A tyrosine on a helix of the target, an XRE-family transcriptional regulator from Cyanophyceae, provides the only aromatic side chain at this binding site. Facing it is a helical minibinder of 72 residues.

Target sequence: MTKHPLYKLYQPKIGKLIRSIRLELGMTQEQFAAYLGVVYPTVNRWENGHTQPSLMALRLIEKLLIDLGERGQEFLQQLQNRL

Starting binder: MEEEALREFAEFPPATREELLSAFLAGRRVLERDLARTEAAGRSDGLRRTARKLRSIIEVISAKIRALKRLQ

Computed backbone of the complex, before any changes:
Amino acid sequence: MTKHPLYKLYQPKIGKLIRSIRLELGMTQEQFAAYLGVVYPTVNRWENGHTQPSLMALRLIEKLLIDLGERGQEFLQQLQNRL
Amino acid sequence: MEEEALREFAEFPPATREELLSAFLAGRRVLERDLARTEAAGRSDGLRRTARKLRSIIEVISAKIRALKRLQ
């Protein structure tokens, strides 16, 4: 297993993955941003491929996936399969 | 919920905790606005489901805010 698969992904793949996580949680971009502790335009830019998430942002997303338990583990596993 | 958030945020630099607190406060205001609009729009099953989700998210954010304020 590689170190934290999220850190190997760049745009446009990381933006598509973030959208998939958000949709699995059933959240709008505003809700997801509020949940993570970032402002709404940041999530929109990630998902549309305009910016690369920072290392701190990836840590926040990773902690969210860990807190999801089995569902989060499934997302992390699927990163190695390149979705 | 609040105790888990304390452990999570205690390892972050103080400047990062300040940025997170500001973002959570702003995000909660947005979601509270959305909740009020949802409740004003009606009481269909879809609207009730949306309101319940918003309340759940606001509750989590509120616990994170309380944790960050305790670390100040």

Every verdict on binding comes from a predicted score for the interface, and the structures too are computed rather than measured. Each step makes one change to the template, the best binder so far, and is judged against it.

What happens with K64G, which removes a lysine side chain from the binder's third helix?

Prediction: The change is expected to hurt badly. Binder Lys64 only grazes the target's Tyr35, yet the glycine variant cannot be placed reliably on the target. So light a contact hardly explains the result; glycine may instead loosen the helix. Lysine stays.

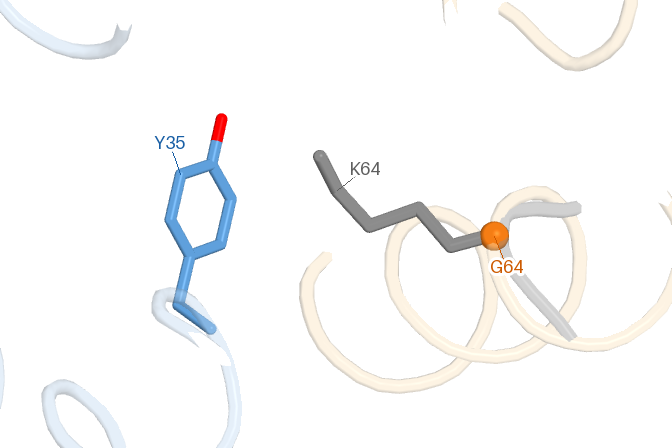
K64G beside target Tyr35, with the old side chain in gray, the new in orange and the target in blue. The close-ups each come from a single predicted structure, whose polar contacts are dashed; the discussion ignores those that don't recur across predictions.

How does I61V, a trim of one carbon on the same helix, fare?

Prediction: It is a predicted gain and becomes the template. Binder Ile61 rests against target Ala34 and Tyr35, which Val61 only brushes. Elsewhere, binder Val30 now meets target Glu30, while binder Asp34 and Lys53 gain hydrogen bonds to the target's Gln31 and Leu25 backbone, respectively. The smaller side chain may let the helices settle differently.

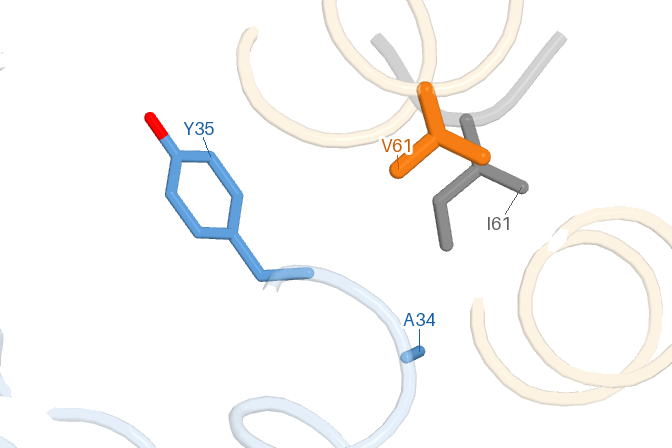
I61V with target Ala34 and Tyr35.

Does D34H, on the binder's second helix, make a difference?

Prediction: It is predicted to be neutral, so aspartate stays. Binder Asp34 hydrogen-bonds to target Gln31, whereas histidine only skims that residue and the neighboring Glu30. Binder Ile57 gains contact with target Gln31, perhaps offsetting the lost bond.

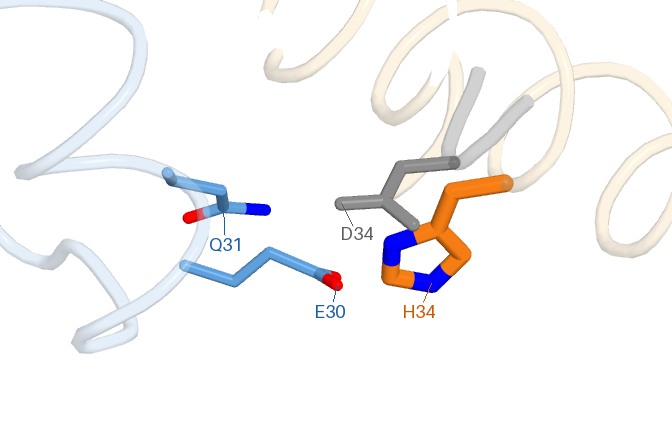
D34H with target Glu30 and Gln31.

What comes of I57Q, which puts an amide on the third helix?

Prediction: This variant is far inferior by the score. Like isoleucine, binder Gln57 lies against target Met27 and Tyr35, but binder Lys53 loses its hydrogen bond to the target's Leu25 backbone. A polar amide probably makes a poor partner for these largely nonpolar side chains, even when it reaches them.

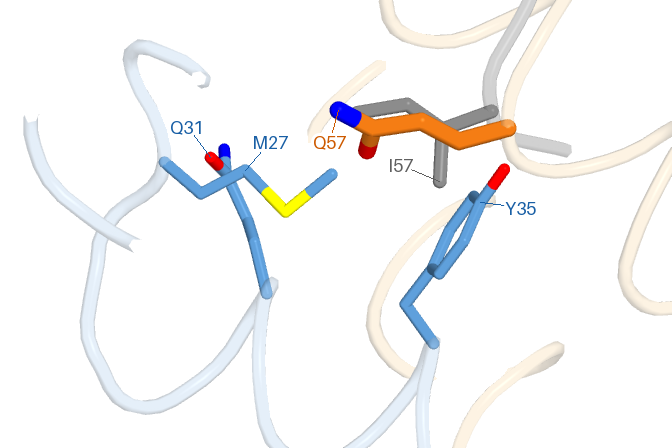
I57Q with target Met27, Gln31 and Tyr35.

And G27Y, which adds a ring to the second helix?

Prediction: A large predicted loss follows. Binder Gly27 makes faint contact with target Ala34, and with tyrosine there is no dependable model of the complex. The helix likely passes too close to the target to accommodate a ring.

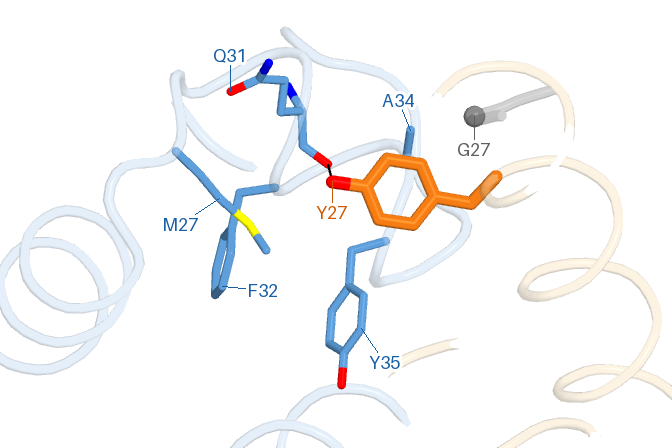
G27Y with target Met27, Gln31, Phe32, Ala34 and Tyr35.

What if F24R exchanges a ring on that helix for a positive charge?

Prediction: It is predicted to be strongly deleterious. Binder Phe24 covers target Leu36 and Gly37. Arginine keeps the glycine contact and hydrogen-bonds to the leucine's backbone, while binder Val61 gains contact with target Tyr35. These additions apparently cannot replace a flat, nonpolar face.

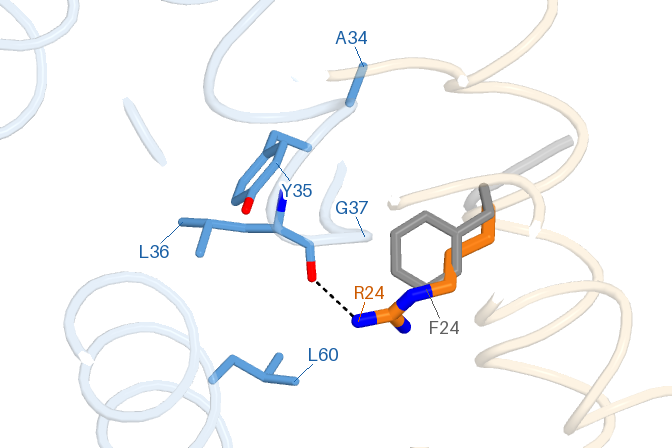
F24R with target Ala34 through Gly37, and Leu60.

Where does L54M, on the third helix, leave the design?

Prediction: It is inferior by the score. Binder Leu54 sits against target Gln31, which methionine scarcely reaches. The thinner contact may not be the whole reason, since a flexible, unbranched chain also costs more to hold in place.

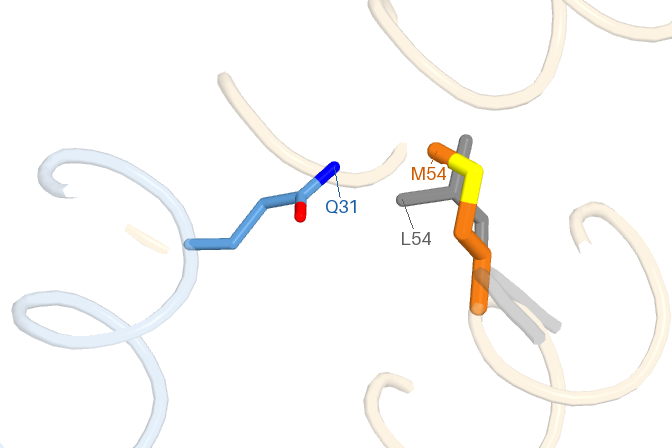
L54M with target Gln31.

What does F12R do in the loop between the binder's first two helices?

Prediction: This change is expected to hurt severely. Binder Phe12 nestles against target Met56 and Leu60, and with arginine the binder's position becomes uncertain. The ring plausibly anchors the loop on a greasy patch that offers a charge little compensation for leaving water.

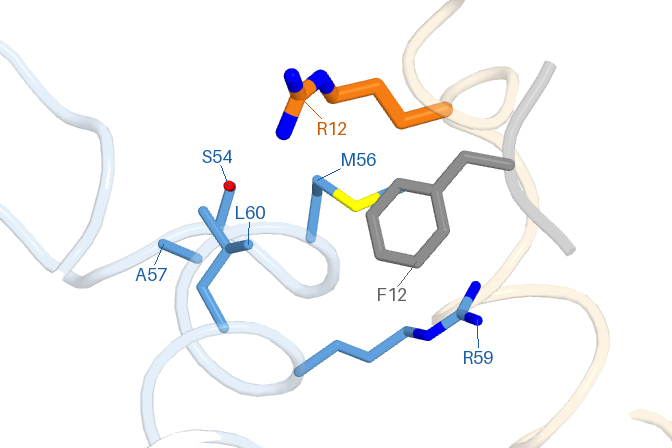
F12R with target Ser54, Met56, Ala57, Arg59 and Leu60.

How does the second helix respond to F24M?

Prediction: The step is a predicted loss. Binder Met24 keeps phenylalanine's contact with target Gly37 but gives up target Leu36. The penalty is smaller than with arginine, suggesting that both nonpolar character and the breadth of the ring count here.

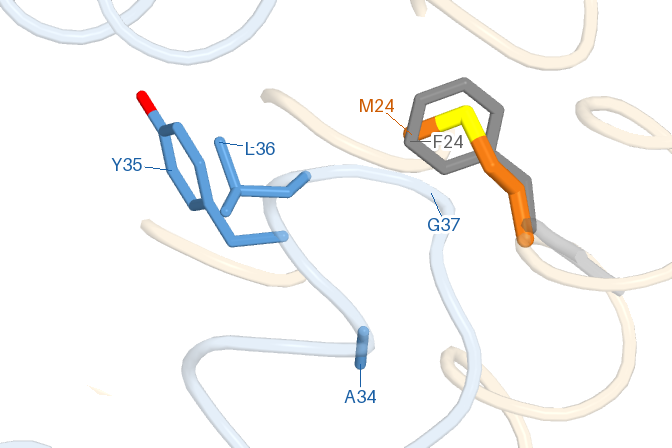
F24M with target Ala34 through Gly37.

What is the effect of T16D, an acid early in the second helix?

Prediction: It is expected to help, and joins I61V in the template. Binder Asp16 leans on target Met56, as threonine does. Binder Asp34 loses its hydrogen bond to target Gln31 and sits near the like charge of target Glu30, so the contacts do not explain the gain. One possibility is that aspartate stabilizes the start of the helix, where negative charge is generally favorable.

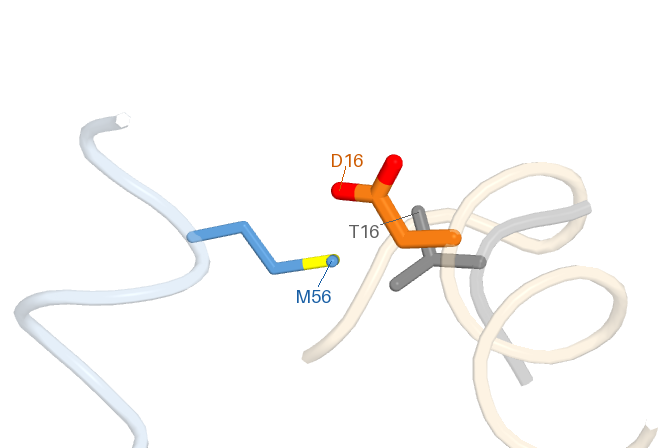
T16D with target Met56.

One turn along that helix, what does L20F bring?

Prediction: It is predicted to be deleterious. Binder Leu20 spans target Gly37, Met56 and Leu60, and phenylalanine reaches the same residues. Binder Asp34 regains its bond to target Gln31 and escapes the nearby like charge, but binder Phe12 loses target Leu60. The larger ring may crowd its neighbor off their shared patch.

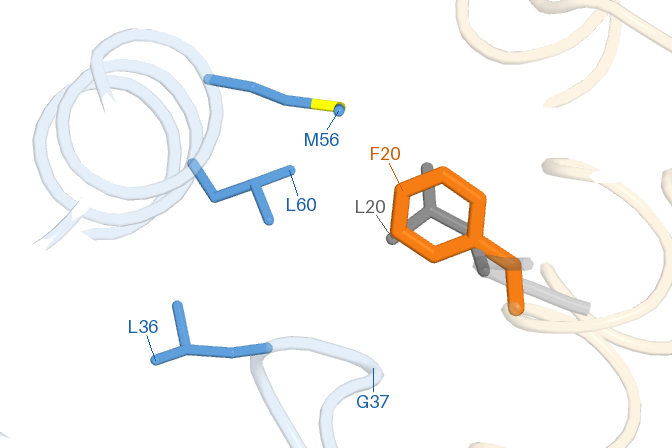
L20F with target Leu36, Gly37, Met56 and Leu60.

Does K69R, near the end of the third helix, matter?

Prediction: The two designs are about level by the score, and the template keeps lysine. Neither side chain has a lasting contact with the target, and both are positive, which probably leaves the interface undisturbed.

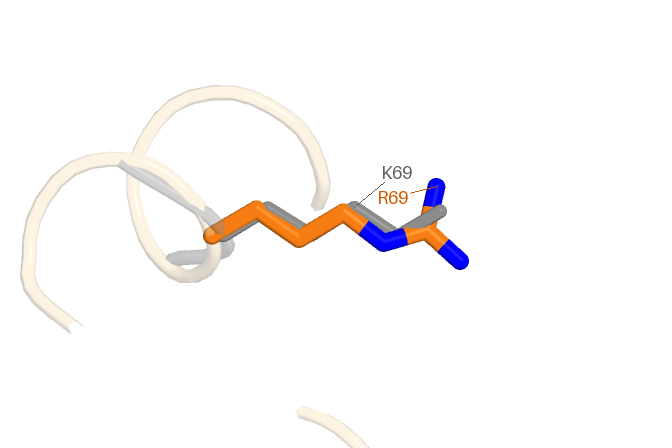
K69R, with no target residue near enough to draw.

What happens when L20K places lysine on the second helix?

Prediction: The predicted loss is large. Binder Lys20 trades leucine's packing for hydrogen bonds to the backbone of target Leu36 and Gly37. Although binder Asp34 recovers its bond to target Gln31, binder Phe12, Asp16 and Ala23 lose their contacts with target Leu60, Met56 and Val38, respectively. A charge here seems to unsettle the whole surrounding cluster.

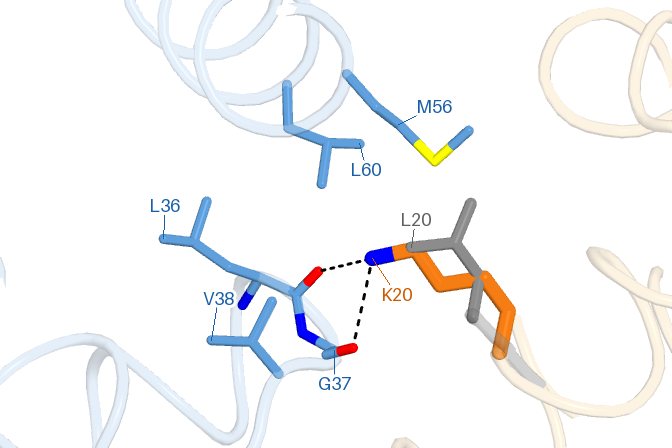
L20K with target Leu36, Gly37, Val38, Met56 and Leu60.

How does L54V, on the third helix, compare with the template?

Prediction: It is expected to make little difference, so leucine remains. Binder Val54 has only a glancing contact with target Gln31, where leucine fits closely. Methionine thins that same contact and does hurt, so contacts alone cannot separate the two. A compact, branched side chain may be what suits this position.

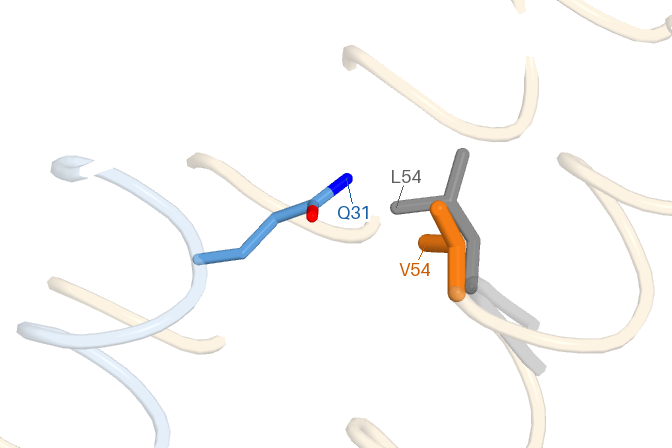
L54V with target Gln31.

What about L20T, a smaller, polar residue on the second helix?

Prediction: By the score, it is greatly inferior. Binder Thr20 just grazes target Gly37 and misses leucine's other partners, target Met56 and Leu60. Binder Asp16 also loses target Met56. Taken with phenylalanine and lysine, this points to a need for a medium-sized nonpolar side chain.

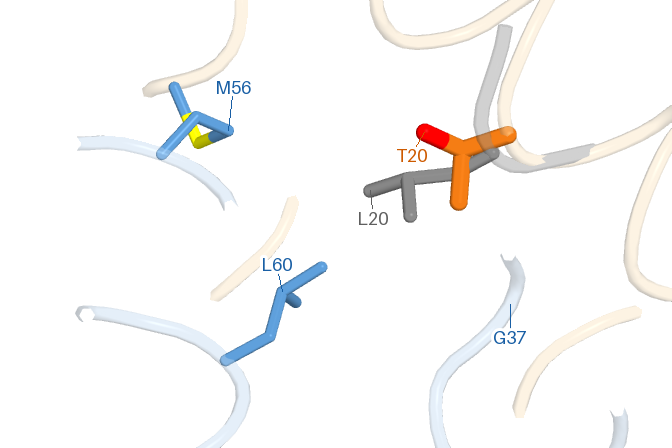
L20T with target Gly37, Met56 and Leu60.

What follows from I57W, which sets tryptophan on the third helix?

Prediction: The change is predicted to be beneficial and enters the template. Binder Trp57 meets target Met27, Gln31 and Tyr35, as isoleucine does. Binder Glu4 and Val61 gain contacts with target Lys63 and Tyr35, respectively, and binder Asp34 exchanges its closeness to target Glu30 for a hydrogen bond to target Gln31. Binder Lys53 loses its bonds to the backbone of target Leu25 and Gly26, which suggests that they are dispensable. The broad indole probably covers this surface more fully than isoleucine, with the nonpolar character that glutamine lacks.

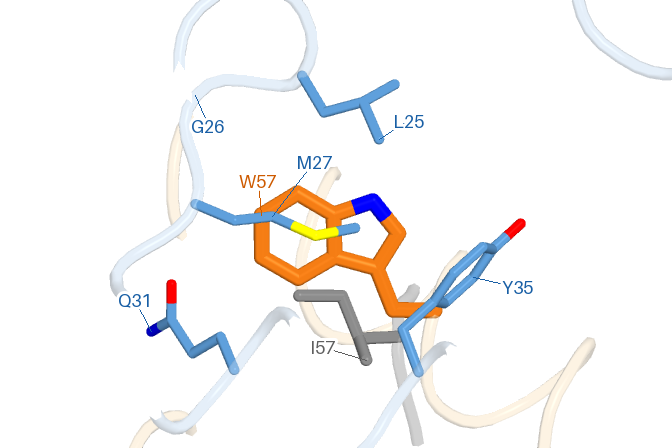
I57W with target Leu25, Gly26, Met27, Gln31 and Tyr35.

How does G27D, on the second helix, turn out?

Prediction: It is expected to hurt greatly, and glycine is kept. Binder Gly27 lightly touches target Ala34, while the aspartate variant finds no convincing placement. Since tyrosine and aspartate differ so much and both fare badly, lack of room is the likeliest shared cause.

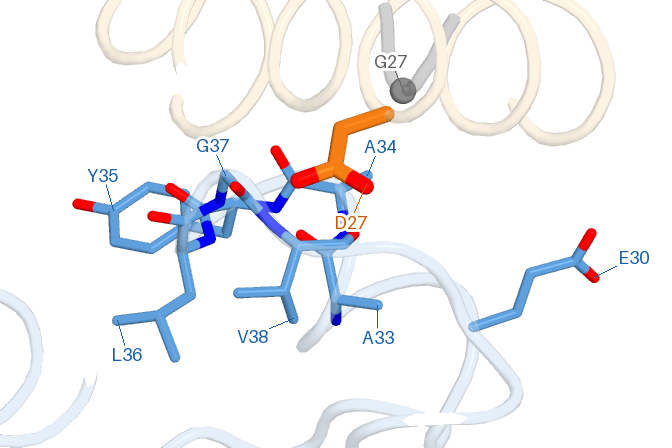
G27D with target Glu30 and Ala33 through Val38.

The best design overall carries T16D/I57W/I61V and is far superior to the starting binder by the score, with a confidently predicted interface.

Final binder: MEEEALREFAEFPPADREELLSAFLAGRRVLERDLARTEAAGRSDGLRRTARKLRSWIEVVSAKIRALKRLQ

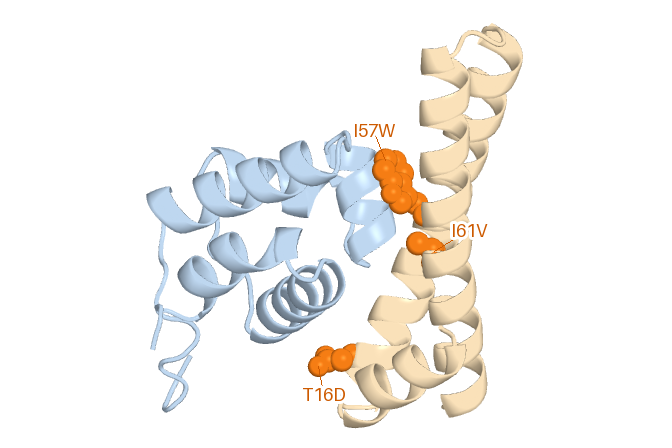
The final complex, with the target in pale blue, the binder in pale orange and the side chains that differ from the start as orange spheres.

The predictions favor a binder that covers two largely nonpolar areas of this target with well-sized side chains. One runs from target Leu36 and Gly37 to Met56 and Leu60, and is best served by rings at binder Phe12 and Phe24 together with the medium-sized Leu20. The other, around target Met27, Gln31 and Tyr35, favors the broad ring of binder Trp57, a small Val61 and a branched leucine or valine at binder position 54. The predictions also favor keeping binder Gly27, where space appears tight, and Lys64, which may support its helix.

Polar contacts border these areas in the final model. Binder Glu4, Glu11 and Arg33 form salt bridges with target Lys63, Arg59 and Glu30, respectively, though no step tests them directly. Aspartate is preferred to threonine at binder position 16, while binder positions 34 and 69 tolerate the changes tried. The choices to avoid are charged or polar replacements at binder positions 12, 20, 24 and 57, phenylalanine at 20, methionine at 24 or 54, added bulk at 27 and glycine at 64. In these predictions, a new hydrogen bond to the target's backbone does not repay the loss of well-fitted nonpolar packing.